The target was the bacterial addiction module toxin RelE: MTYELAFDRRALKEWQKLGHTIREQFKKKLAERLENPRVPAARLHGHADRYKIKLRASGYRLVYQVIDEKVVLLVIAVGRRESSEVYQIADLR

The starting nanobody, numbered sequentially rather than by an antibody scheme, was: QLQLVESGGGLVQAGGSLRLSCTASGFTGDMGWFRQGPGKEREFVASIHGDIGRAYYADSVKGRFTISRDNAKNTLYLQMNSLKSEDTAVYYCAASLSEYWYYMGGSRGYNYWGKGTRVTVSS

In silico complex, binder last:
């Protein structure tokens, strides 16, 4: 069953600010996760349903939540890894 | 209860234009247009974000279709220009009360659907 992609409204604003190349790289990885959203190695510590995607070359990270009852992969936050800010922001959401 | 009533469908020549309307009394959330062509799955056409007002389009209609909303009239519009035969479909208005924004045609977040209006593009 293929999950649908959705955005927290605050995460949508962050997504819109990304450069084209970064957005395309995330789209490719998100397409893979929509087919198989629960990747154990990517799970956020302390969260049963939240996972990360890292773009190693650019230092960007994206946090998403799997919502099985809606069959949705919900993007919670996206940003650079220069600090833990992306994860701290996601925890407030 | 929210009702969505589409209008404006009809027969039009390829290259022509048509404007669809959808009335949605008192609704301020996300709205969109979907379509279903003969023998095809329903597909995303365009949507507009309730808070930001930003429009999103399927690649197949970018540059040709424009979604807009008149809040004073509680009406969603789809301006369709440069119509092609592959645009032939039943067009559905949809509305979502979700706090999430569904990306690139995620239809599961749309809770309310109109009956549709038929658009036929002749060559």
């Amino acid at each position: 069953m293929t999950y649908e992609l959705a955005f927290d409204r605050r995460a949508l604003k962050e997504w819109q600010k990304l450069g084209h190349t970064i957005r395309e790289q995330f789209k490719k990885k998100l397409a893979e996760r929509l087919e198989n959203p629960r990747v154990p190695a990517a799970r956020l510590h302390g969260h049963a349903d939240r996972y990360k995607i890292k773009l190693r070359a650019s230092g960007y990270r994206l946090v998403y939540q799997v919502i099985d009852e809606k069959v949705v992969l919900l993007v919670i936050a996206v940003g650079r890894r220069e600090s833990s800010e992306v994860y701290q922001i996601a925890d407030l959401r | 209860q929210l009702q969505l009533v589409e209008s404006g469908g009809g027969l039009v020549q390829a290259g022509g234009s048509l404007r669809l309307s959808c009335t949605a009394s008192g609704f301020t959330g996300d709205m969109g247009w979907f379509r279903q062509g003969p023998g095809k799955e329903r597909e995303f056409v365009a949507s507009i974000h309730g808070d930001i007002g930003r429009a999103y389009y399927a690649d197949s209609v970018k540059g040709r279709f424009t979604i807009s909303r008149d809040n004073a009239k509680n009406t969603l519009y789809l301006q369709m220009n440069s119509l092609k035969s592959e645009d032939t479909a039943v067009y559905y208005c949809a509305a979502s009360l979700s706090e999430y924004w569904y990306y690139m045609g995620g239809s599961r977040g749309y809770n309310y659907w109109g009956k549709g209006t038929r658009v036929t593009v002749s060559s």

All structures and outcomes described here were predicted by computation, not measured in the laboratory.

The first nanobody mutant, Y56S, was predicted to bind more weakly than the starting design. Tyr56 had formed a hydrogen bond with target Gln16, and serine was probably too short to reach it. The mutant could not be placed reliably on RelE, and the starting design remained the running best.

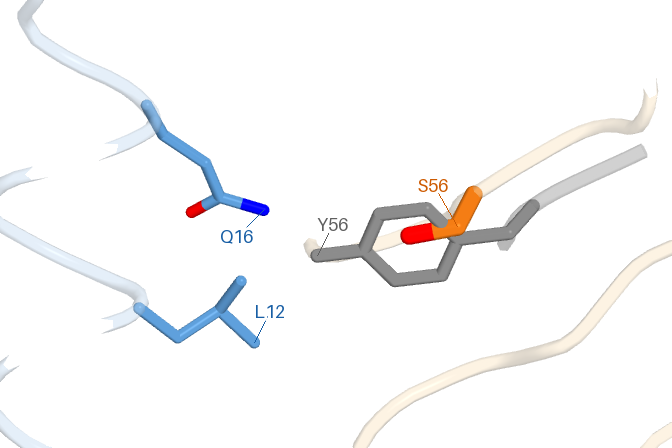
Y56S near target Leu12 and Gln16, with the old side chain in gray, the new one in orange and target residues in blue. Each close-up shows one of several predicted models, with close polar atoms joined by dashes; the description keeps to bonds found in a majority of the models.

G106V/S107R underperformed in silico. Binder Gly106 had only grazed target Glu4, while Ser107 had made a backbone hydrogen bond to it. The mutant had no dependable pose. Valine may have restricted a turn that needed glycine's flexibility, but this pair alone could not separate the two mutations.

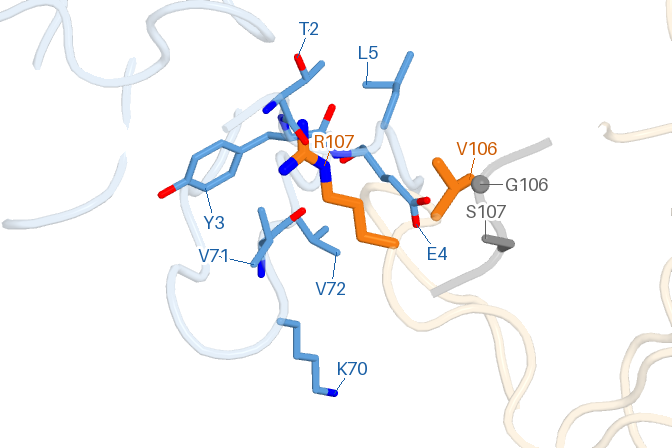
G106V/S107R laid onto the earlier pose, near target Thr2 to Leu5 and Lys70 to Val72.

With S98M/G106D, the modelled interaction got weaker. Binder Ser98 had made a backbone hydrogen bond to target Arg9, and Gly106 had lain beside target Glu4. Methionine added bulk, and aspartate may have put one negative charge near another. Either could have mattered, but the predicted complex was too uncertain to tell.

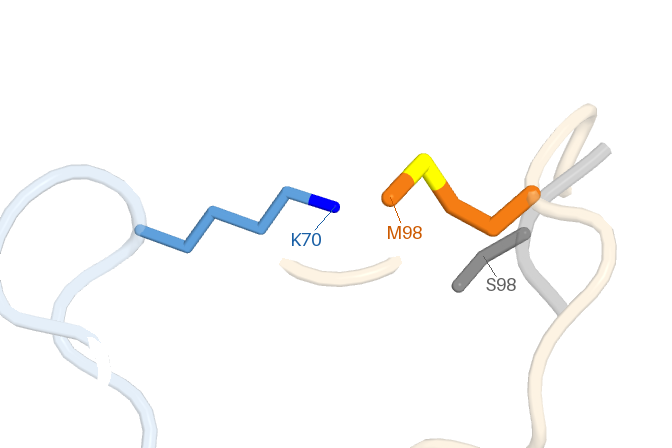
S98M laid onto the earlier pose, with target Lys70.

D30H gave a predicted loss. Binder Asp30 had formed a salt bridge with target Arg9, which a mostly neutral histidine would not be expected to replace. No reliable pose emerged, so the missing charge pair was a likely explanation rather than a demonstrated one.

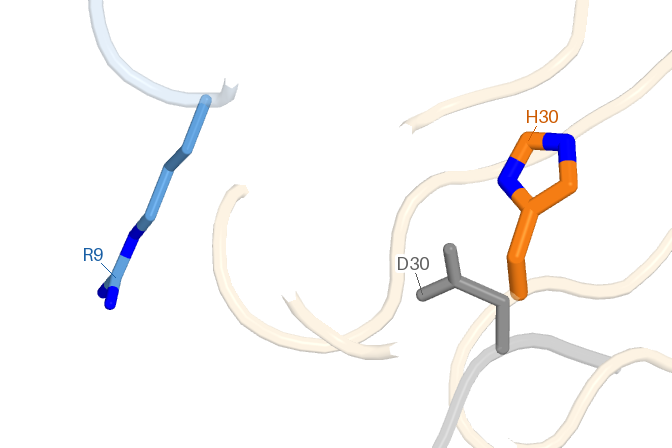
D30H beside target Arg9.

Predicted affinity fell with S98M/Y100F. Both original binder residues had made backbone hydrogen bonds to target Arg9, and Tyr100 had also rested against target Leu74. The mutant's binding geometry was unresolved. S98M had now appeared in two weaker predictions, each time with a different partner.

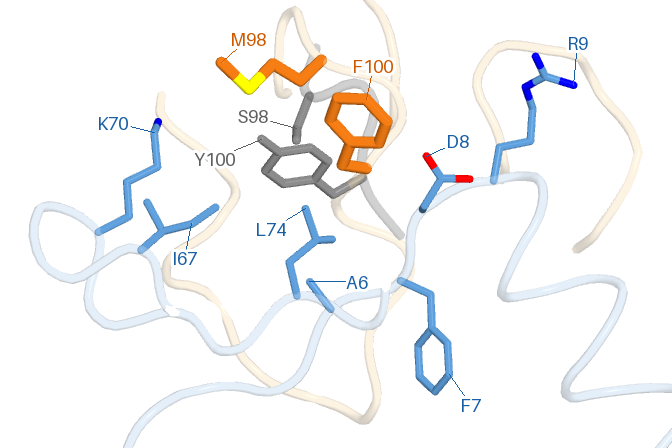
S98M/Y100F with target Ala6 to Arg9, Ile67, Lys70 and Leu74.

The Y100T mutant was predicted to bind more weakly. It gave no trustworthy structure, but a small, branched threonine would probably have failed to cover target Leu74 as the tyrosine ring had. In this pose, binder position 100 appeared to need a larger hydrophobic surface.

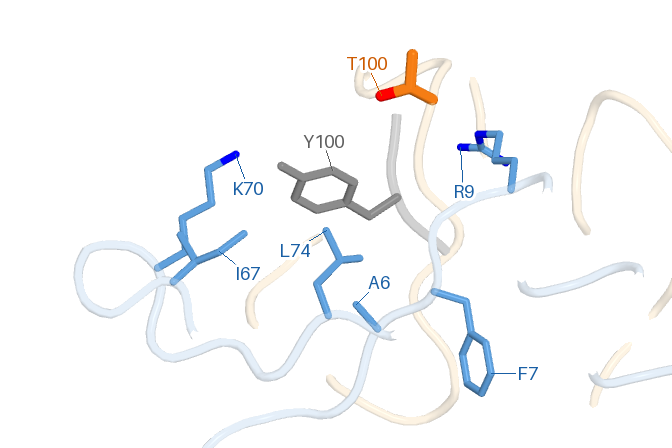
Y100T laid onto the earlier pose, near target Arg9, Ile67 and Leu74.

Y100F left predicted affinity about unchanged. Binder Phe100 kept the backbone hydrogen bond to target Arg9 and the contact with Leu74, and it also reached target Ile67. The hydroxyl therefore seemed dispensable, which pointed to S98M as the likely liability in S98M/Y100F. The mutation was not carried forward.

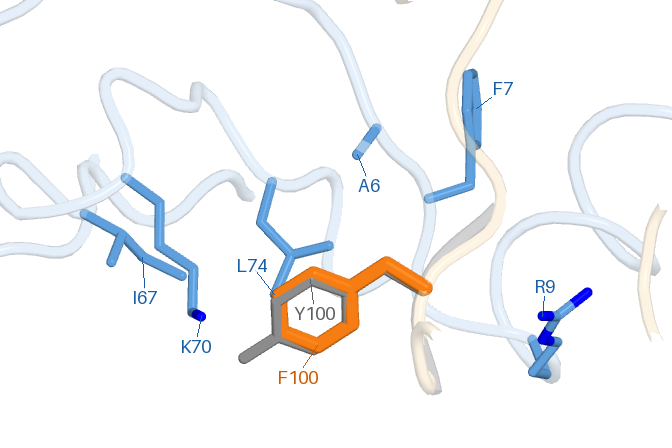
Y100F among target Ala6, Arg9, Ile67 and Leu74.

S107R performed about as well in silico as the running best, which was still the starting design. Binder Arg107 made the same backbone hydrogen bond to target Glu4 as serine had, and its charge added no salt bridge. This tolerance suggested that G106V had been responsible for the predicted loss in G106V/S107R.

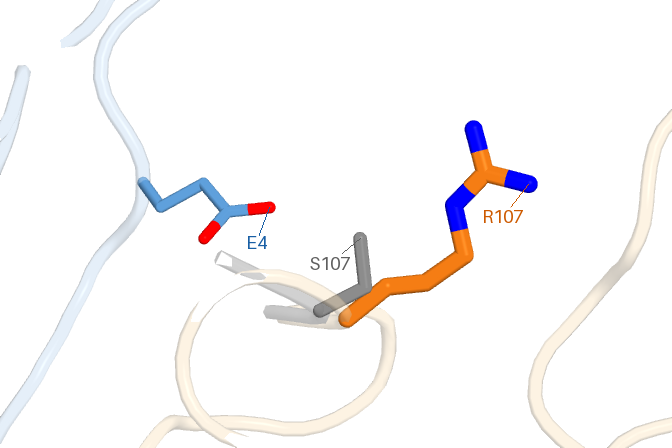
S107R beside target Glu4.

R54Y was predicted to bind more tightly and became the running best. Binder Arg54 had touched and hydrogen-bonded to target Gln16. Tyr54 lay against target Leu12, Trp15 and Gln16 and formed a hydrogen bond with Trp15, so an aromatic ring seemed to suit this partly hydrophobic helix face better than a flexible, charged chain.

The nanobody also shifted on the target. Its Ile52 met target Leu12, its Tyr56 traded the bond to Gln16 for contact with target Lys27, and its Lys62 came close to the like charge of that lysine. Binder Tyr100 left target Leu74 and lost its original hydrogen bond to Arg9. The predicted gain may have reflected this whole rearrangement.

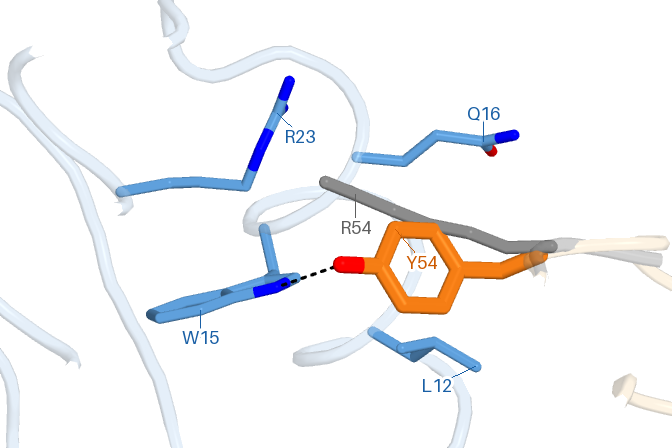
R54Y, with the old binder laid onto the new pose, near target Leu12, Trp15, Gln16 and Arg23.

Adding Y100D produced a predicted gain, making R54Y/Y100D the running best. In the shifted pose, binder Tyr100 and Asp100 each made only a main-chain hydrogen bond with the backbone of target Arg9, so the contacts did not explain the improvement. The ring's earlier departure from target Leu74 may explain why a small residue was acceptable here when threonine had not been before.

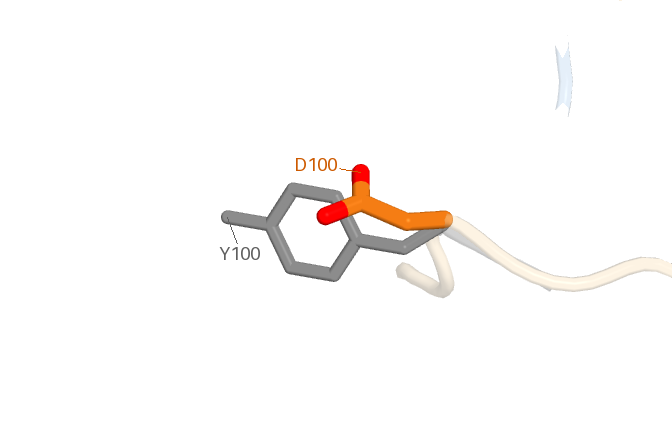
Y100D, with no target residue close enough to be drawn.

Y103A/S107E caused a large predicted loss. Binder Tyr103 had by now been sitting against target Ala6 and Val72, and Ser107 had retained its backbone bond to target Glu4. Alanine would have removed most of that packing, while glutamate could have been repelled by Glu4. With no credible pose and two mutations together, their shares were unknown.

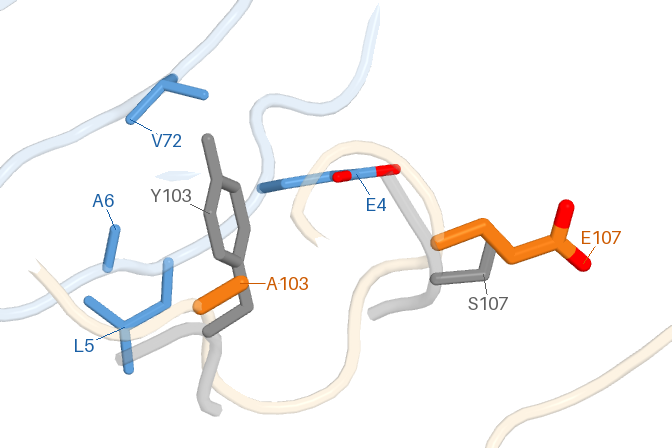
Y103A/S107E with target Glu4, Leu5, Ala6 and Val72.

The modelled interaction got much weaker with D51W/Y102V. Binder Asp51 had formed a salt bridge with target Arg9, whereas Trp51 found no lasting contact. Val102 preserved the tyrosine's main-chain pairing with target Phe7 and its contact with Leu12, and also touched Arg9. Elsewhere, binder Asp30 picked up a salt bridge with Arg9, but Ile52 came away from target Leu12 and Lys13. The lost contacts clustered around position 51, although neither mutation was tried alone.

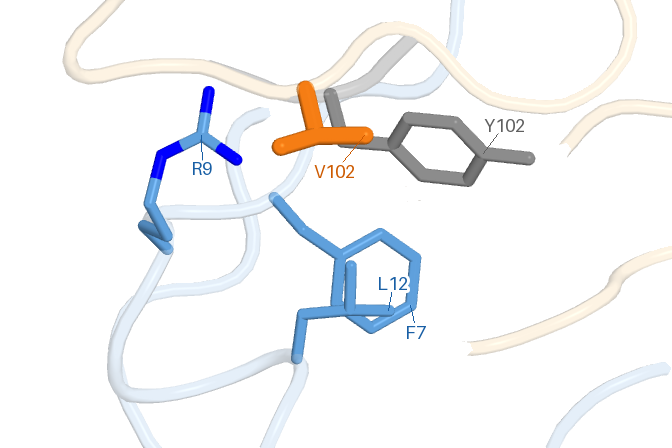
Y102V with target Phe7, Arg9 and Leu12.

Predicted affinity fell sharply with Y54R. Restoring arginine removed the binder ring that had covered target Leu12, Trp15 and Gln16, and the nanobody no longer settled into a reliable position. This supported the inference that the helix face favored an aromatic partner.

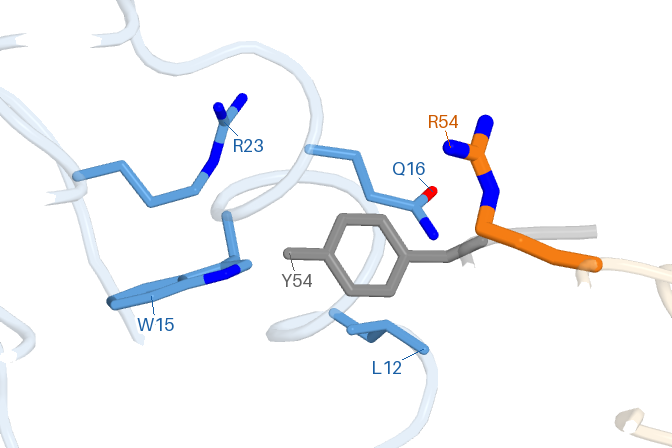
Y54R near target Leu12, Trp15, Gln16 and Arg23.

W101Y underperformed the running best in silico by a wide margin. Binder Trp101 had spanned target Ala6, Ile67, Lys70, Val72 and Leu74, while Tyr101 reached only Leu74. Being aromatic was apparently not enough here: this largely hydrophobic patch seemed to require the breadth of tryptophan's fused rings.

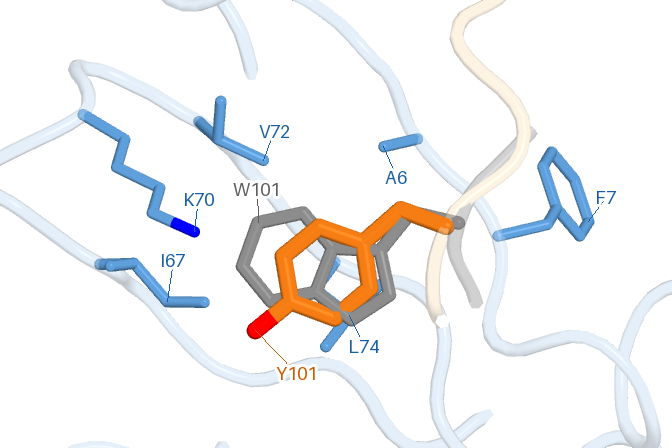
W101Y among target Ala6, Ile67, Lys70, Val72 and Leu74.

D51Y/Y103E was predicted to bind far more weakly. It removed the binder carboxylate that had paired with target Arg9 and introduced a charge where Tyr103 had covered the nonpolar target residues Ala6 and Val72. Both changes were plausibly unfavorable, but they were not separated and the mutant's placement was uncertain.

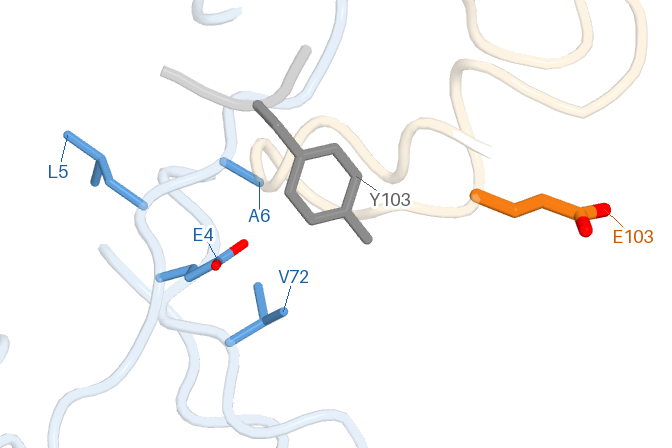
Y103E laid onto the earlier pose, near target Glu4, Leu5, Ala6 and Val72.

For Y103V, the result was a predicted loss. Binder Val103 only brushed target Glu4, Leu5 and Ala6, in place of the tyrosine's packing against Ala6 and Val72. Valine was hydrophobic but probably too short, consistent with a need for reach at this position. R54Y/Y100D remained the running best.

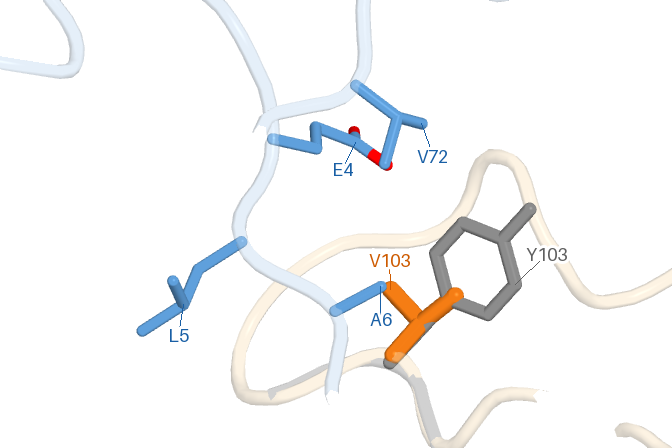
Y103V beside target Glu4, Leu5, Ala6 and Val72.

Predicted affinity rose with H49T/Y54F, and both mutations joined the running best. Binder His49 had leaned on target Leu12, whereas Thr49 made only glancing contact with Arg9 and Leu12. Phe54 still covered target Leu12, Trp15 and Gln16 without the hydrogen bond to Trp15, suggesting that the ring mattered more than the hydroxyl.

Target Arg9 gained a salt bridge with binder Asp30 and backbone hydrogen bonds from Ser98 and Trp101. Meanwhile, binder Ile52 lost contact with target Leu12, as did Trp101 with target Val72. Fuller engagement of Arg9 may have outweighed these losses, but neither mutation could be credited individually.

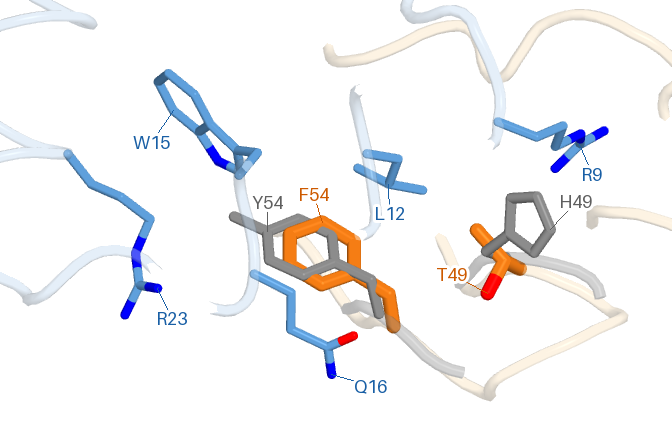
H49T/Y54F with target Arg9, Leu12, Trp15 and Gln16.

D30L made the modelled interaction much weaker. Binder Leu30 could not form the salt bridge with target Arg9 and had no stable contact of its own. The backbone bonds from binder Ser98 and Trp101 to Arg9 also disappeared, along with Trp101's contact with target Ala6. New packing of binder Ile52 and Met104 on target Leu12, and of Tyr102 on Arg9, did not compensate. Asp30 may have held the arginine in place for the nanobody's long binding loop.

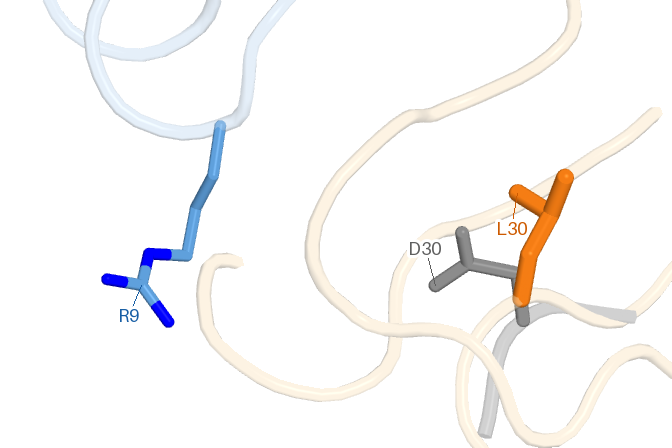
D30L beside target Arg9.

M104Y underperformed in silico. Like methionine, binder Tyr104 paired with the main chain of target Leu5 and lay against Leu5 and Phe7. It also touched and hydrogen-bonded to target Trp15, and binder Trp101 regained target Val72. However, binder Phe54 lost its own contact with Trp15, suggesting that the two rings competed for the same surface.

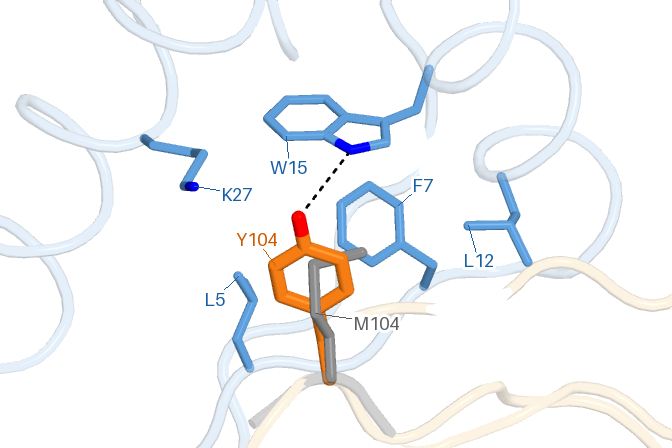
M104Y among target Leu5, Phe7, Leu12, Trp15 and Lys27.

The best design overall carried H49T/R54F/Y100D relative to the start. It had a confidently modelled interface and was predicted to bind far more tightly than the starting nanobody.

Its sequence was: QLQLVESGGGLVQAGGSLRLSCTASGFTGDMGWFRQGPGKEREFVASITGDIGFAYYADSVKGRFTISRDNAKNTLYLQMNSLKSEDTAVYYCAASLSEDWYYMGGSRGYNYWGKGTRVTVSS

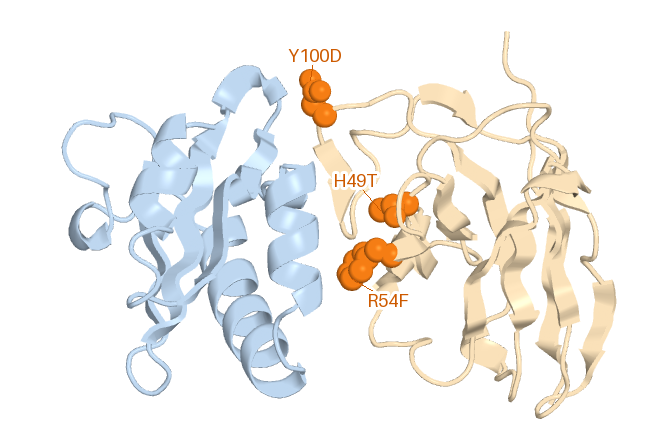
The whole final complex, with RelE in pale blue, the nanobody in pale orange and side chains that differ from the start as orange spheres.

Taken together, the predictions favored a binder loop running along the target's N-terminal strand, with the backbones of Asp100, Tyr102 and Met104 paired to target Arg9, Phe7 and Leu5, respectively. Binder Ser107 and Arg108 extended this interface around target Glu4. The preferred binder side chains were an acid at 30 for target Arg9, tryptophan at 101 for the patch around target Ile67 and Leu74, and an aromatic ring at 54 for target Leu12, Trp15 and Gln16. Tyrosine was favored at 103 and flexible methionine at 104. Position 100 depended on the pose, favoring a ring while it contacted Leu74 and aspartate afterward.

The predictions argued against removing the charge at binder position 30, shrinking 101 or 103, returning arginine to 54, or placing tyrosine at 104. Replacing binder Asp51, Ser98 or Gly106 with larger residues also looked unfavorable, though that evidence came only from double mutants.